The target is an ASPIC/UnbV domain-containing protein from Streptomyces.

Target sequence: MGAGSFGQEHRLKAANSTWTRATLLTAGEFSGNQKWDLMVRWSDGELDNYVGTSASALGAEARIQNPNGLGTHNAVMTTGNFTADHRTDDLVVRWSDGETTMYADTGKNTLGTEQNLVPHA

Starting binder sequence: DYEDRRAFKAAVVKLRRRLKAREGPLVRVIFAQLARDDNGDKFVVALVRLDGLSILRSFPLSSFQNQ

Folding the sequences together gives this model.
Amino acid sequence: MGAGSFGQEHRLKAANSTWTRATLLTAGEFSGNQKWDLMVRWSDGELDNYVGTSASALGAEARIQNPNGLGTHNAVMTTGNFTADHRTDDLVVRWSDGETTMYADTGKNTLGTEQNLVPHA
Amino acid sequence: DYEDRRAFKAAVVKLRRRLKAREGPLVRVIFAQLARDDNGDKFVVALVRLDGLSILRSFPLSSFQNQ
């Protein structure tokens, strides 16, 4: 087998200094269009969803949260599917103090209903 | 699922190794995530840093399944 081959590699975003500030990323269906999205947390607390990202193209950017102080304490961000109606994926956030929050039924490029899954220890 | 997580973890190890071989020892994979397109085909999205710049790239998951 040949070493170093990647097959059909794609550049979703060309080299730039802006993406050095991306701190967390998770993939899921957050917008209700039945396509997978990429949700990105930025170092200033901003949260953006890239709607309908494919292997060959980054999806359209949708601002979910403006830069904010709370978002800067997001330690882990992941995708879940914990709600019974399952219309969209949930966003699960673990904060730097250990608290875990779920945003249920995220849709239309907005966060869903907030629930505290694991209180601060 | 479990099979996807195992395949993804192995793919990230190979991605890091292959990028260093291609781009040199200073390249870094900052984070990576498994994703799917509209056809259900799986791909790895990676943020790659070199020379103070970051590039968002995708790689078919299948490209890491052959040695």
């Amino acid at each position: 087998m040949g070493a170093g081959s990647f097959g059909q590699e794609h550049r979703l975003k060309a080299a730039n200094s802006t993406w050095t500030r991306a701190t967390l990323l998770t993939a899921g269906e957050f917008s209700g269009n039945q396509k997978w999205d990429l949700m990105v947390r930025w170092s200033d607390g901003e949260l953006d969803n890239y709607v309908g990202t494919s292997a060959s193209a980054l999806g359209a950017e949708a601002r979910i949260q403006n830069p904010n102080g709370l978002g800067t304490h997001n330690a882990v961000m992941t995708t879940g599917n914990f709600t019974a109606d399952h219309r969209t994926d949930d966003l699960v956030v673990r904060w730097s103090d250990g608290e875990t929050t779920m945003y249920a039924d995220t849709g239309k490029n907005t966060l869903g209903t907030e629930q505290n899954l694991v209180p601060h220890a | 699922d479990y099979e996807d997580r195992r395949a993804f973890k192995a793919a990230v190890v190979k991605l890091r190794r292959r990028l260093k071989a291609r781009e040199g020892p200073l390249v870094r994979v900052i984070f990576a995530q498994l994703a799917r397109d509209d056809n259900g085909d799986k791909f790895v999205v990676a943020l790659v840093r070199l020379d103070g710049l970051s590039i968002l790239r995708s790689f078919p998951l299948s490209s890491f399944q052959n040695q």

All structures and binding effects described here are predicted, not measured.

## Trial 1

The binder edits L56->Q and R57->K, both in strand 3, rank far worse than the start, which remains the parent sequence. Binder L56 pairs its backbone with target L12 and K13 and nestles against target W19 and L58, while binder R57 forms a salt bridge with target E9. The variant cannot be placed reliably. A polar glutamine probably suits this greasy site poorly, though the lysine may contribute.

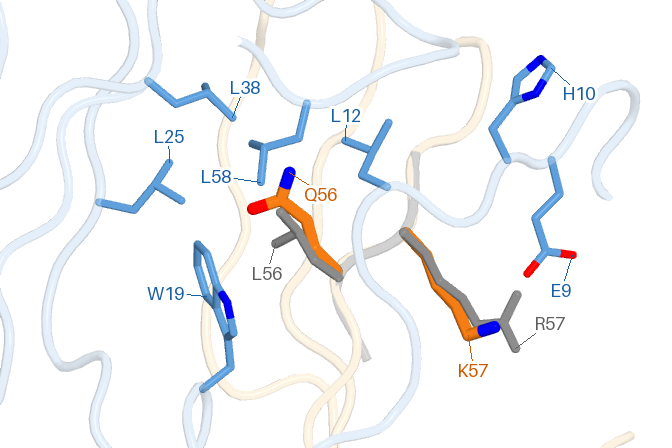
L56->Q and R57->K overlaid on the parent's pose near target E9, L12 and W19, with old side chains gray, new ones orange and target residues blue. In every panel, a dashed line is a polar contact in that particular model; the text follows the consensus of the predictions, so the two can differ.

## Trial 2

With D38->E in a loop and L47->V in strand 2, predicted affinity is lower, and both edits are dropped. Binder D38 pairs with the opposite charge of target K35, and binder L47 touches target W19. The new pose is uncertain, but the longer acid might misalign the salt bridge, or valine might fall short of the tryptophan.

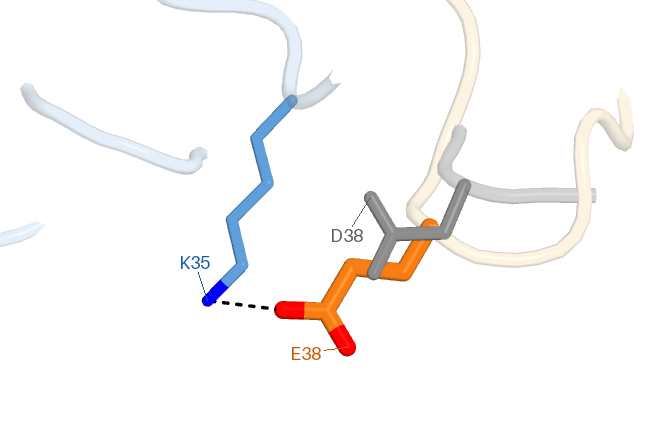
D38->E beside target K35.

## Trial 3

L19->K and R22->S, in helix 1, leave the ranking about level and are not kept. Both original side chains lie against target F6, and the arginine also bridges to target E9. Neither replacement holds a steady contact. Gains elsewhere may compensate: binder R57 reaches target F6, and binder S54 adds hydrogen bonds to target N16 and T20.

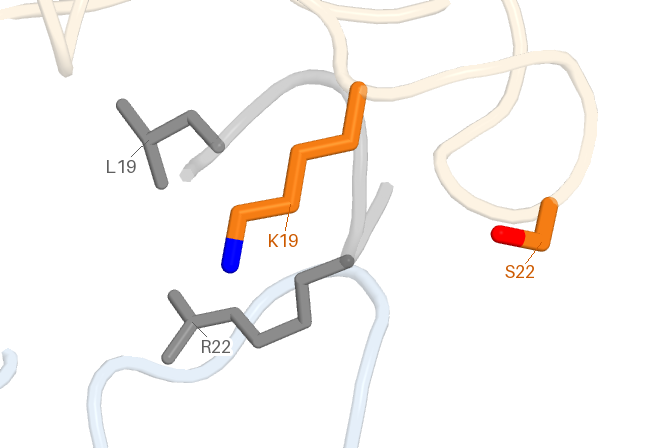
L19->K and R22->S, with the old binder overlaid on the new pose and no target residue near enough to draw.

## Trial 4

The pair L53->E and N66->S underperforms in silico, so the parent sequence stands. Binder L53, in strand 3, rests on target A15, N16 and S17, whereas binder loop residue N66 has no lasting target contact. Putting a charge in place of leucine is the likelier cause, although there is no dependable pose to check.

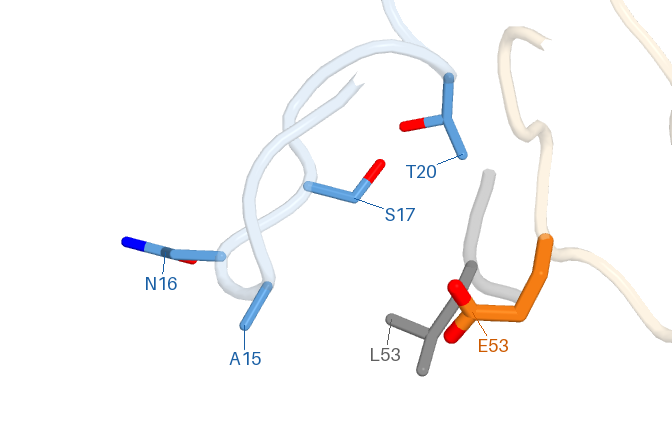
L53->E near target A15, N16 and S17.

## Trial 5

F43->Y, in strand 2, makes little difference to predicted affinity and is set aside. The phenylalanine touches target S54 and A55, while tyrosine keeps only the latter. The salt bridge from binder D38 to target K35 also disappears, apparently at little cost.

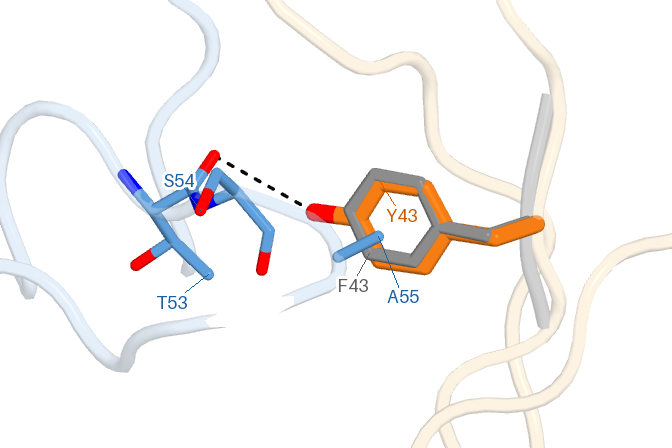
F43->Y beside target T53, S54 and A55.

## Trial 6

L56->M and R57->P are predicted to diminish binding sharply and are discarded. In the parent sequence, this stretch of strand 3 hydrogen-bonds to a target strand, backbone to backbone. Proline fits such strands poorly and cannot replace arginine's salt bridge to target E9. That could explain why no clear pose emerges, but methionine may also fit the leucine's site badly.

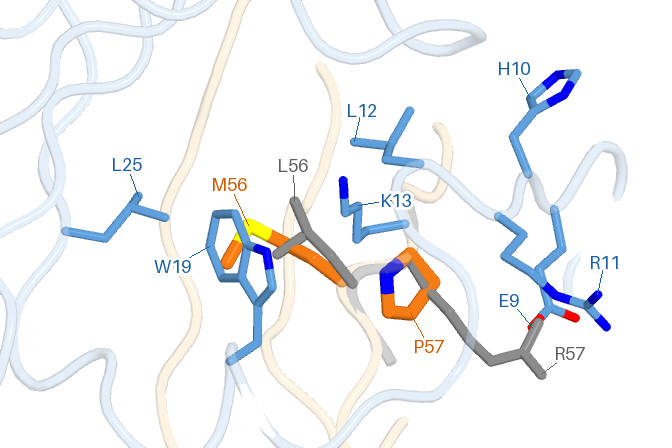
L56->M and R57->P overlaid on the parent's pose near target E9, L12 and W19.

## Trial 7

R22->I and Q33->A together rank better, and this variant becomes the parent sequence. In helix 1, isoleucine gives up the salt bridge to target E9 but touches target G4 and F6. In strand 1, alanine keeps glutamine's contact with target T26 and loses target L25. A small residue may sit more comfortably against that target strand, though the edits cannot be credited separately.

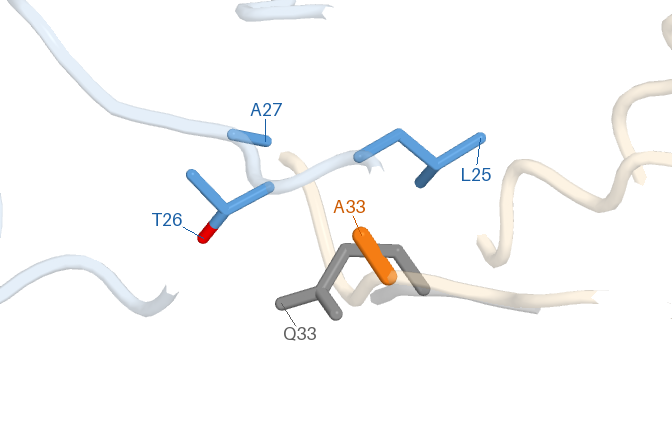
Q33->A facing target L25, T26 and A27.

## Trial 8

Predicted affinity is much lower with A33->Y and F59->Y, and neither is retained. Binder A33 sits against target T26, and binder F59, in strand 3, against target F6 and E9. The variant's placement is unresolved. A large ring at position 33 could crowd the target strand, while the added hydroxyl at 59 might be awkward to bury.

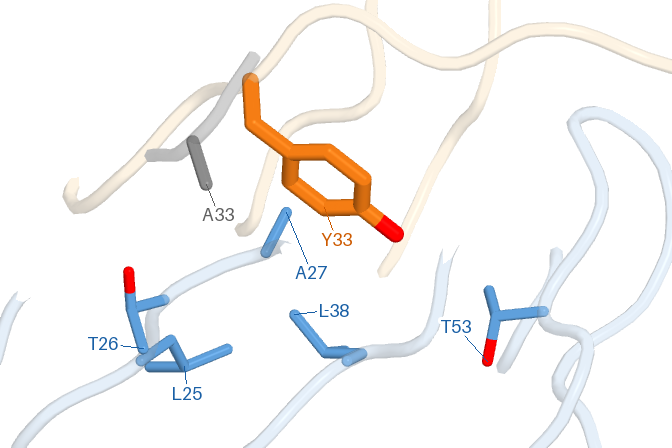
A33->Y near target L25, T26 and L38.

## Trial 9

Combining A33->V with L53->V ranks worse, leaving the parent sequence unchanged. Binder position 33 shifts its contact from target T26 to L25. The shorter side chain at 53 still reaches target A15 but loses N16 and S17. Hydrogen bonds from binder R49 to target T20 and from binder S54 to target N16 also vanish, suggesting that this edge of the interface loosens.

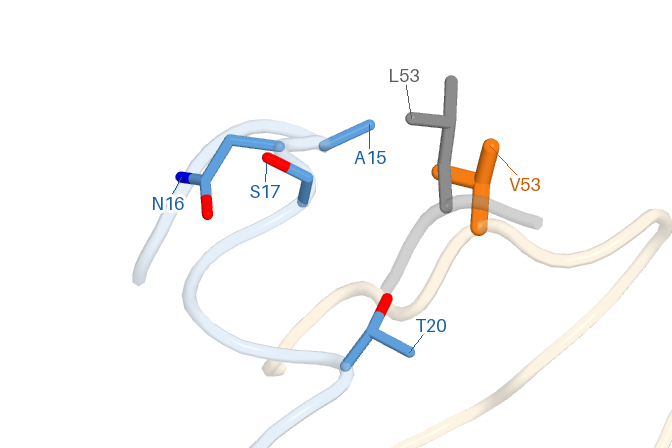
L53->V near target A15, N16, S17 and T20.

## Trial 10

R36->Y and L47->F underperform badly in silico and are rejected. Binder R36, in strand 1, only grazes target W36, while binder L47 fits against target W19 and A22. The variant has no trustworthy pose. Phenylalanine may be too bulky and rigid for the leucine's space, although the tyrosine could share the blame.

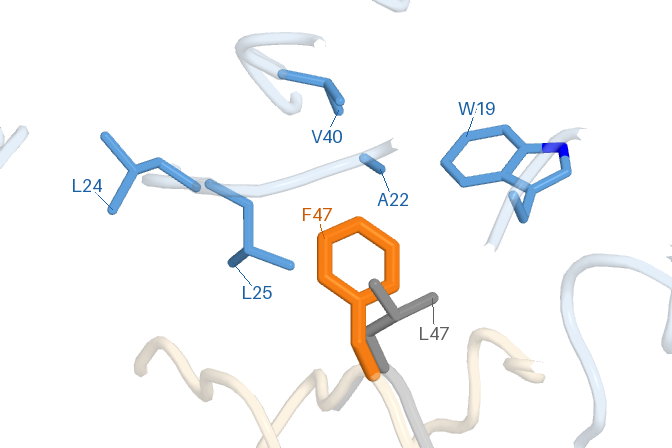
L47->F among target W19, A22, L24 and L25.

## Trial 11

The single edit L56->I ranks far worse, so leucine stays. It lies against target L12, K13 and W19, whereas the isoleucine variant finds no convincing placement. The two residues are equal in size and similarly hydrophobic, but isoleucine branches closer to the backbone. This site therefore appears to select for shape as well as greasiness.

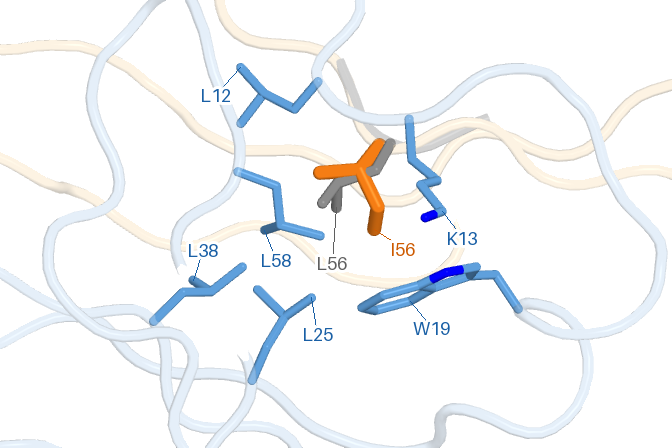
L56->I among target L12, K13, W19 and L58.

## Trial 12

I22->S and I55->Y are predicted to diminish binding and are not carried forward. Serine loses the binder helix's contacts from position 22 to target G4 and F6. In strand 3, tyrosine keeps target A15 but loses target R11, and neighboring binder S54 loses a backbone hydrogen bond to target N16. The large ring may disturb the strand, though either edit could be responsible.

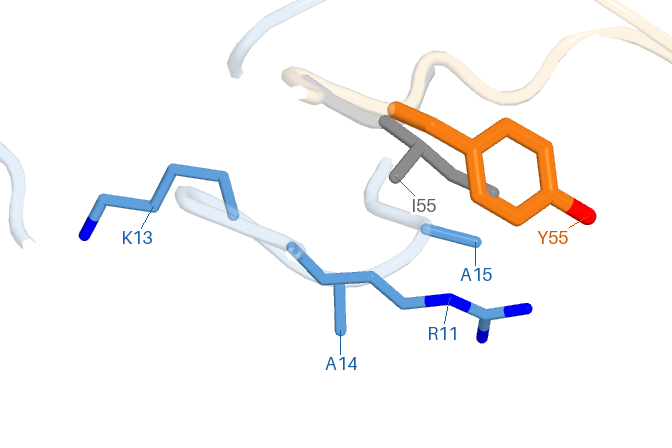
I55->Y near target R11, K13 and A15.

## Trial 13

F43->Y, now on the current parent sequence, again ranks about the same and is not adopted. This time tyrosine keeps both contacts, with target S54 and A55, and adds hydrogen bonds to the backbone of target T53 and S54. Such bonds may gain little because they replace bonds to water.

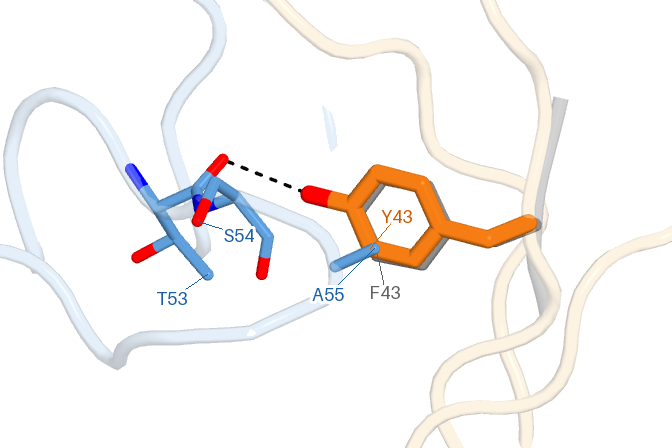
F43->Y alongside target T53, S54 and A55.

## Trial 14

With D37->L and L47->I, predicted affinity is far lower, and the parent sequence is retained. Binder D37, in strand 1, merely brushes target S54 and A55, while binder L47 meets target W19 and A22. No reliable pose is available. Every variant replacing L47 has fared poorly, which suggests that leucine's shape matters, but each carries a second edit.

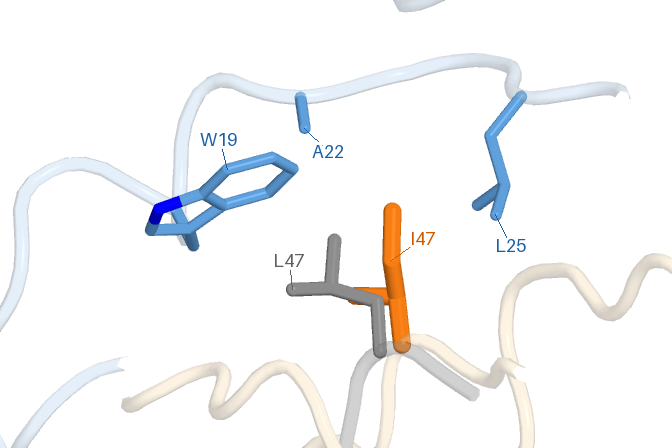
L47->I beside target W19, A22 and L25.

## Trial 15

The variant carrying L15->V and L56->Q ranks far worse and is dropped. Binder L15, in helix 1, leans on target F6, and binder L56 occupies the site by target L12 and W19. As in trial 1, the complex is poorly defined. Their shared glutamine is the main suspect, though shortening residue 15 may add to the loss.

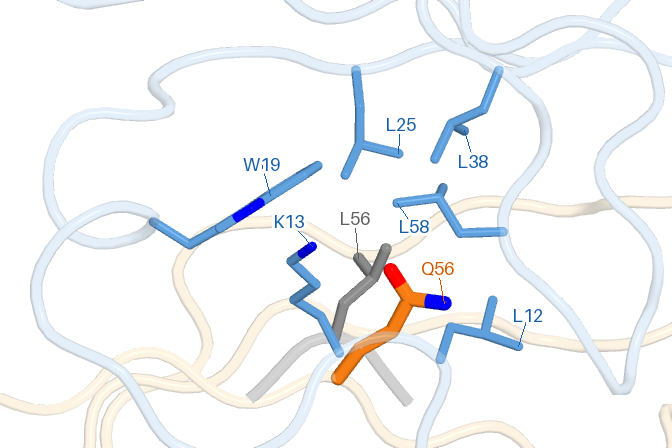
L56->Q overlaid on the parent's pose near target L12, W19 and L58.

## Trial 16

The loop edit S63->A outperforms the parent sequence in silico and is carried forward. Serine has only glancing contact with target M1 and F6, and alanine only with F6. Elsewhere, binder D37 settles against target S54 and binder L56 against target L58, while binder D38 loses its salt bridge. Removing a hydroxyl beside an aromatic ring may help, but these contacts do not clearly explain the gain.

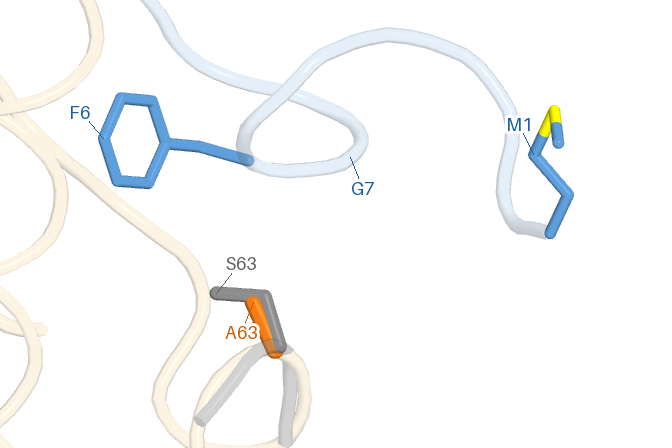
S63->A near target M1, F6 and G7.

## Trial 17

I22->R and I55->S are predicted to boost binding greatly, and both are kept. The restored arginine maintains contact with target F6 and regains the salt bridge to target E9, despite lying near the positive target R11. Serine keeps target A15 but gives up isoleucine's contacts with target R11 and A14, and binder R57 now lies against R11. The salt bridge, a less crowded strand 3, or both may account for the gain.

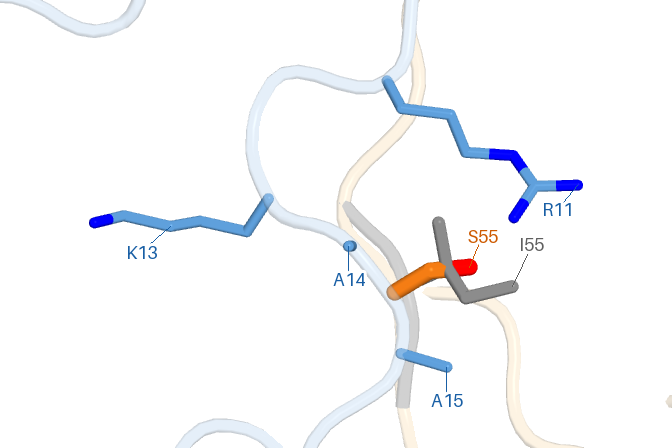
I55->S near target R11, A14 and A15.

## The best design

The best design carries Q33->A, I55->S and S63->A. It ranks far better than the start, and its interface is predicted with confidence.

Final binder sequence: DYEDRRAFKAAVVKLRRRLKAREGPLVRVIFAALARDDNGDKFVVALVRLDGLSSLRSFPLSAFQNQ

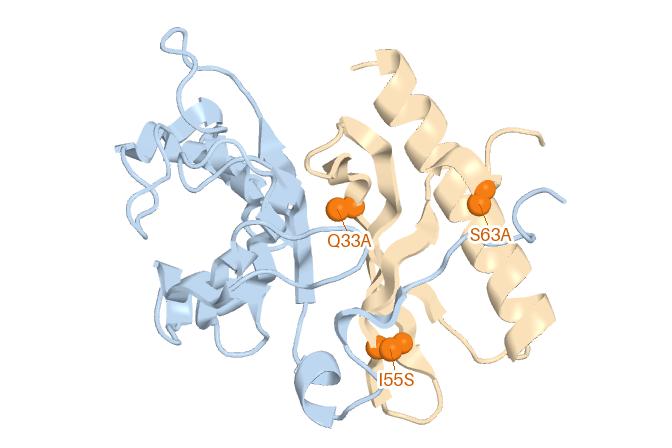
The whole final complex, with the target pale blue, the binder pale orange and the side chains that differ from the start as orange spheres.

## What the target wants

The predictions favor a binder whose strand 3 pairs with the target backbone, joining binder S54, L56 and S58 to target N16, L12/K13 and H10, respectively. Leucine at 56 is the clearest side-chain preference, since even isoleucine ranks far worse. Paired edits also support keeping leucines at binder 47 and 53. Around target F6, the modelled interface uses nonpolar binder L15, L19, F59 and A63, although position 19 appears tolerant. Binder R22 and R57 supply positive charge for target E9.

Small residues are favored at binder 33, 55 and 63, with only alanine at 63 tested alone, while position 43 accepts either phenylalanine or tyrosine. The predictions argue against glutamine at 56, an acid at 53, proline at 57, and aromatic rings at 33, 47 or 55, though each of these warnings rests on paired edits.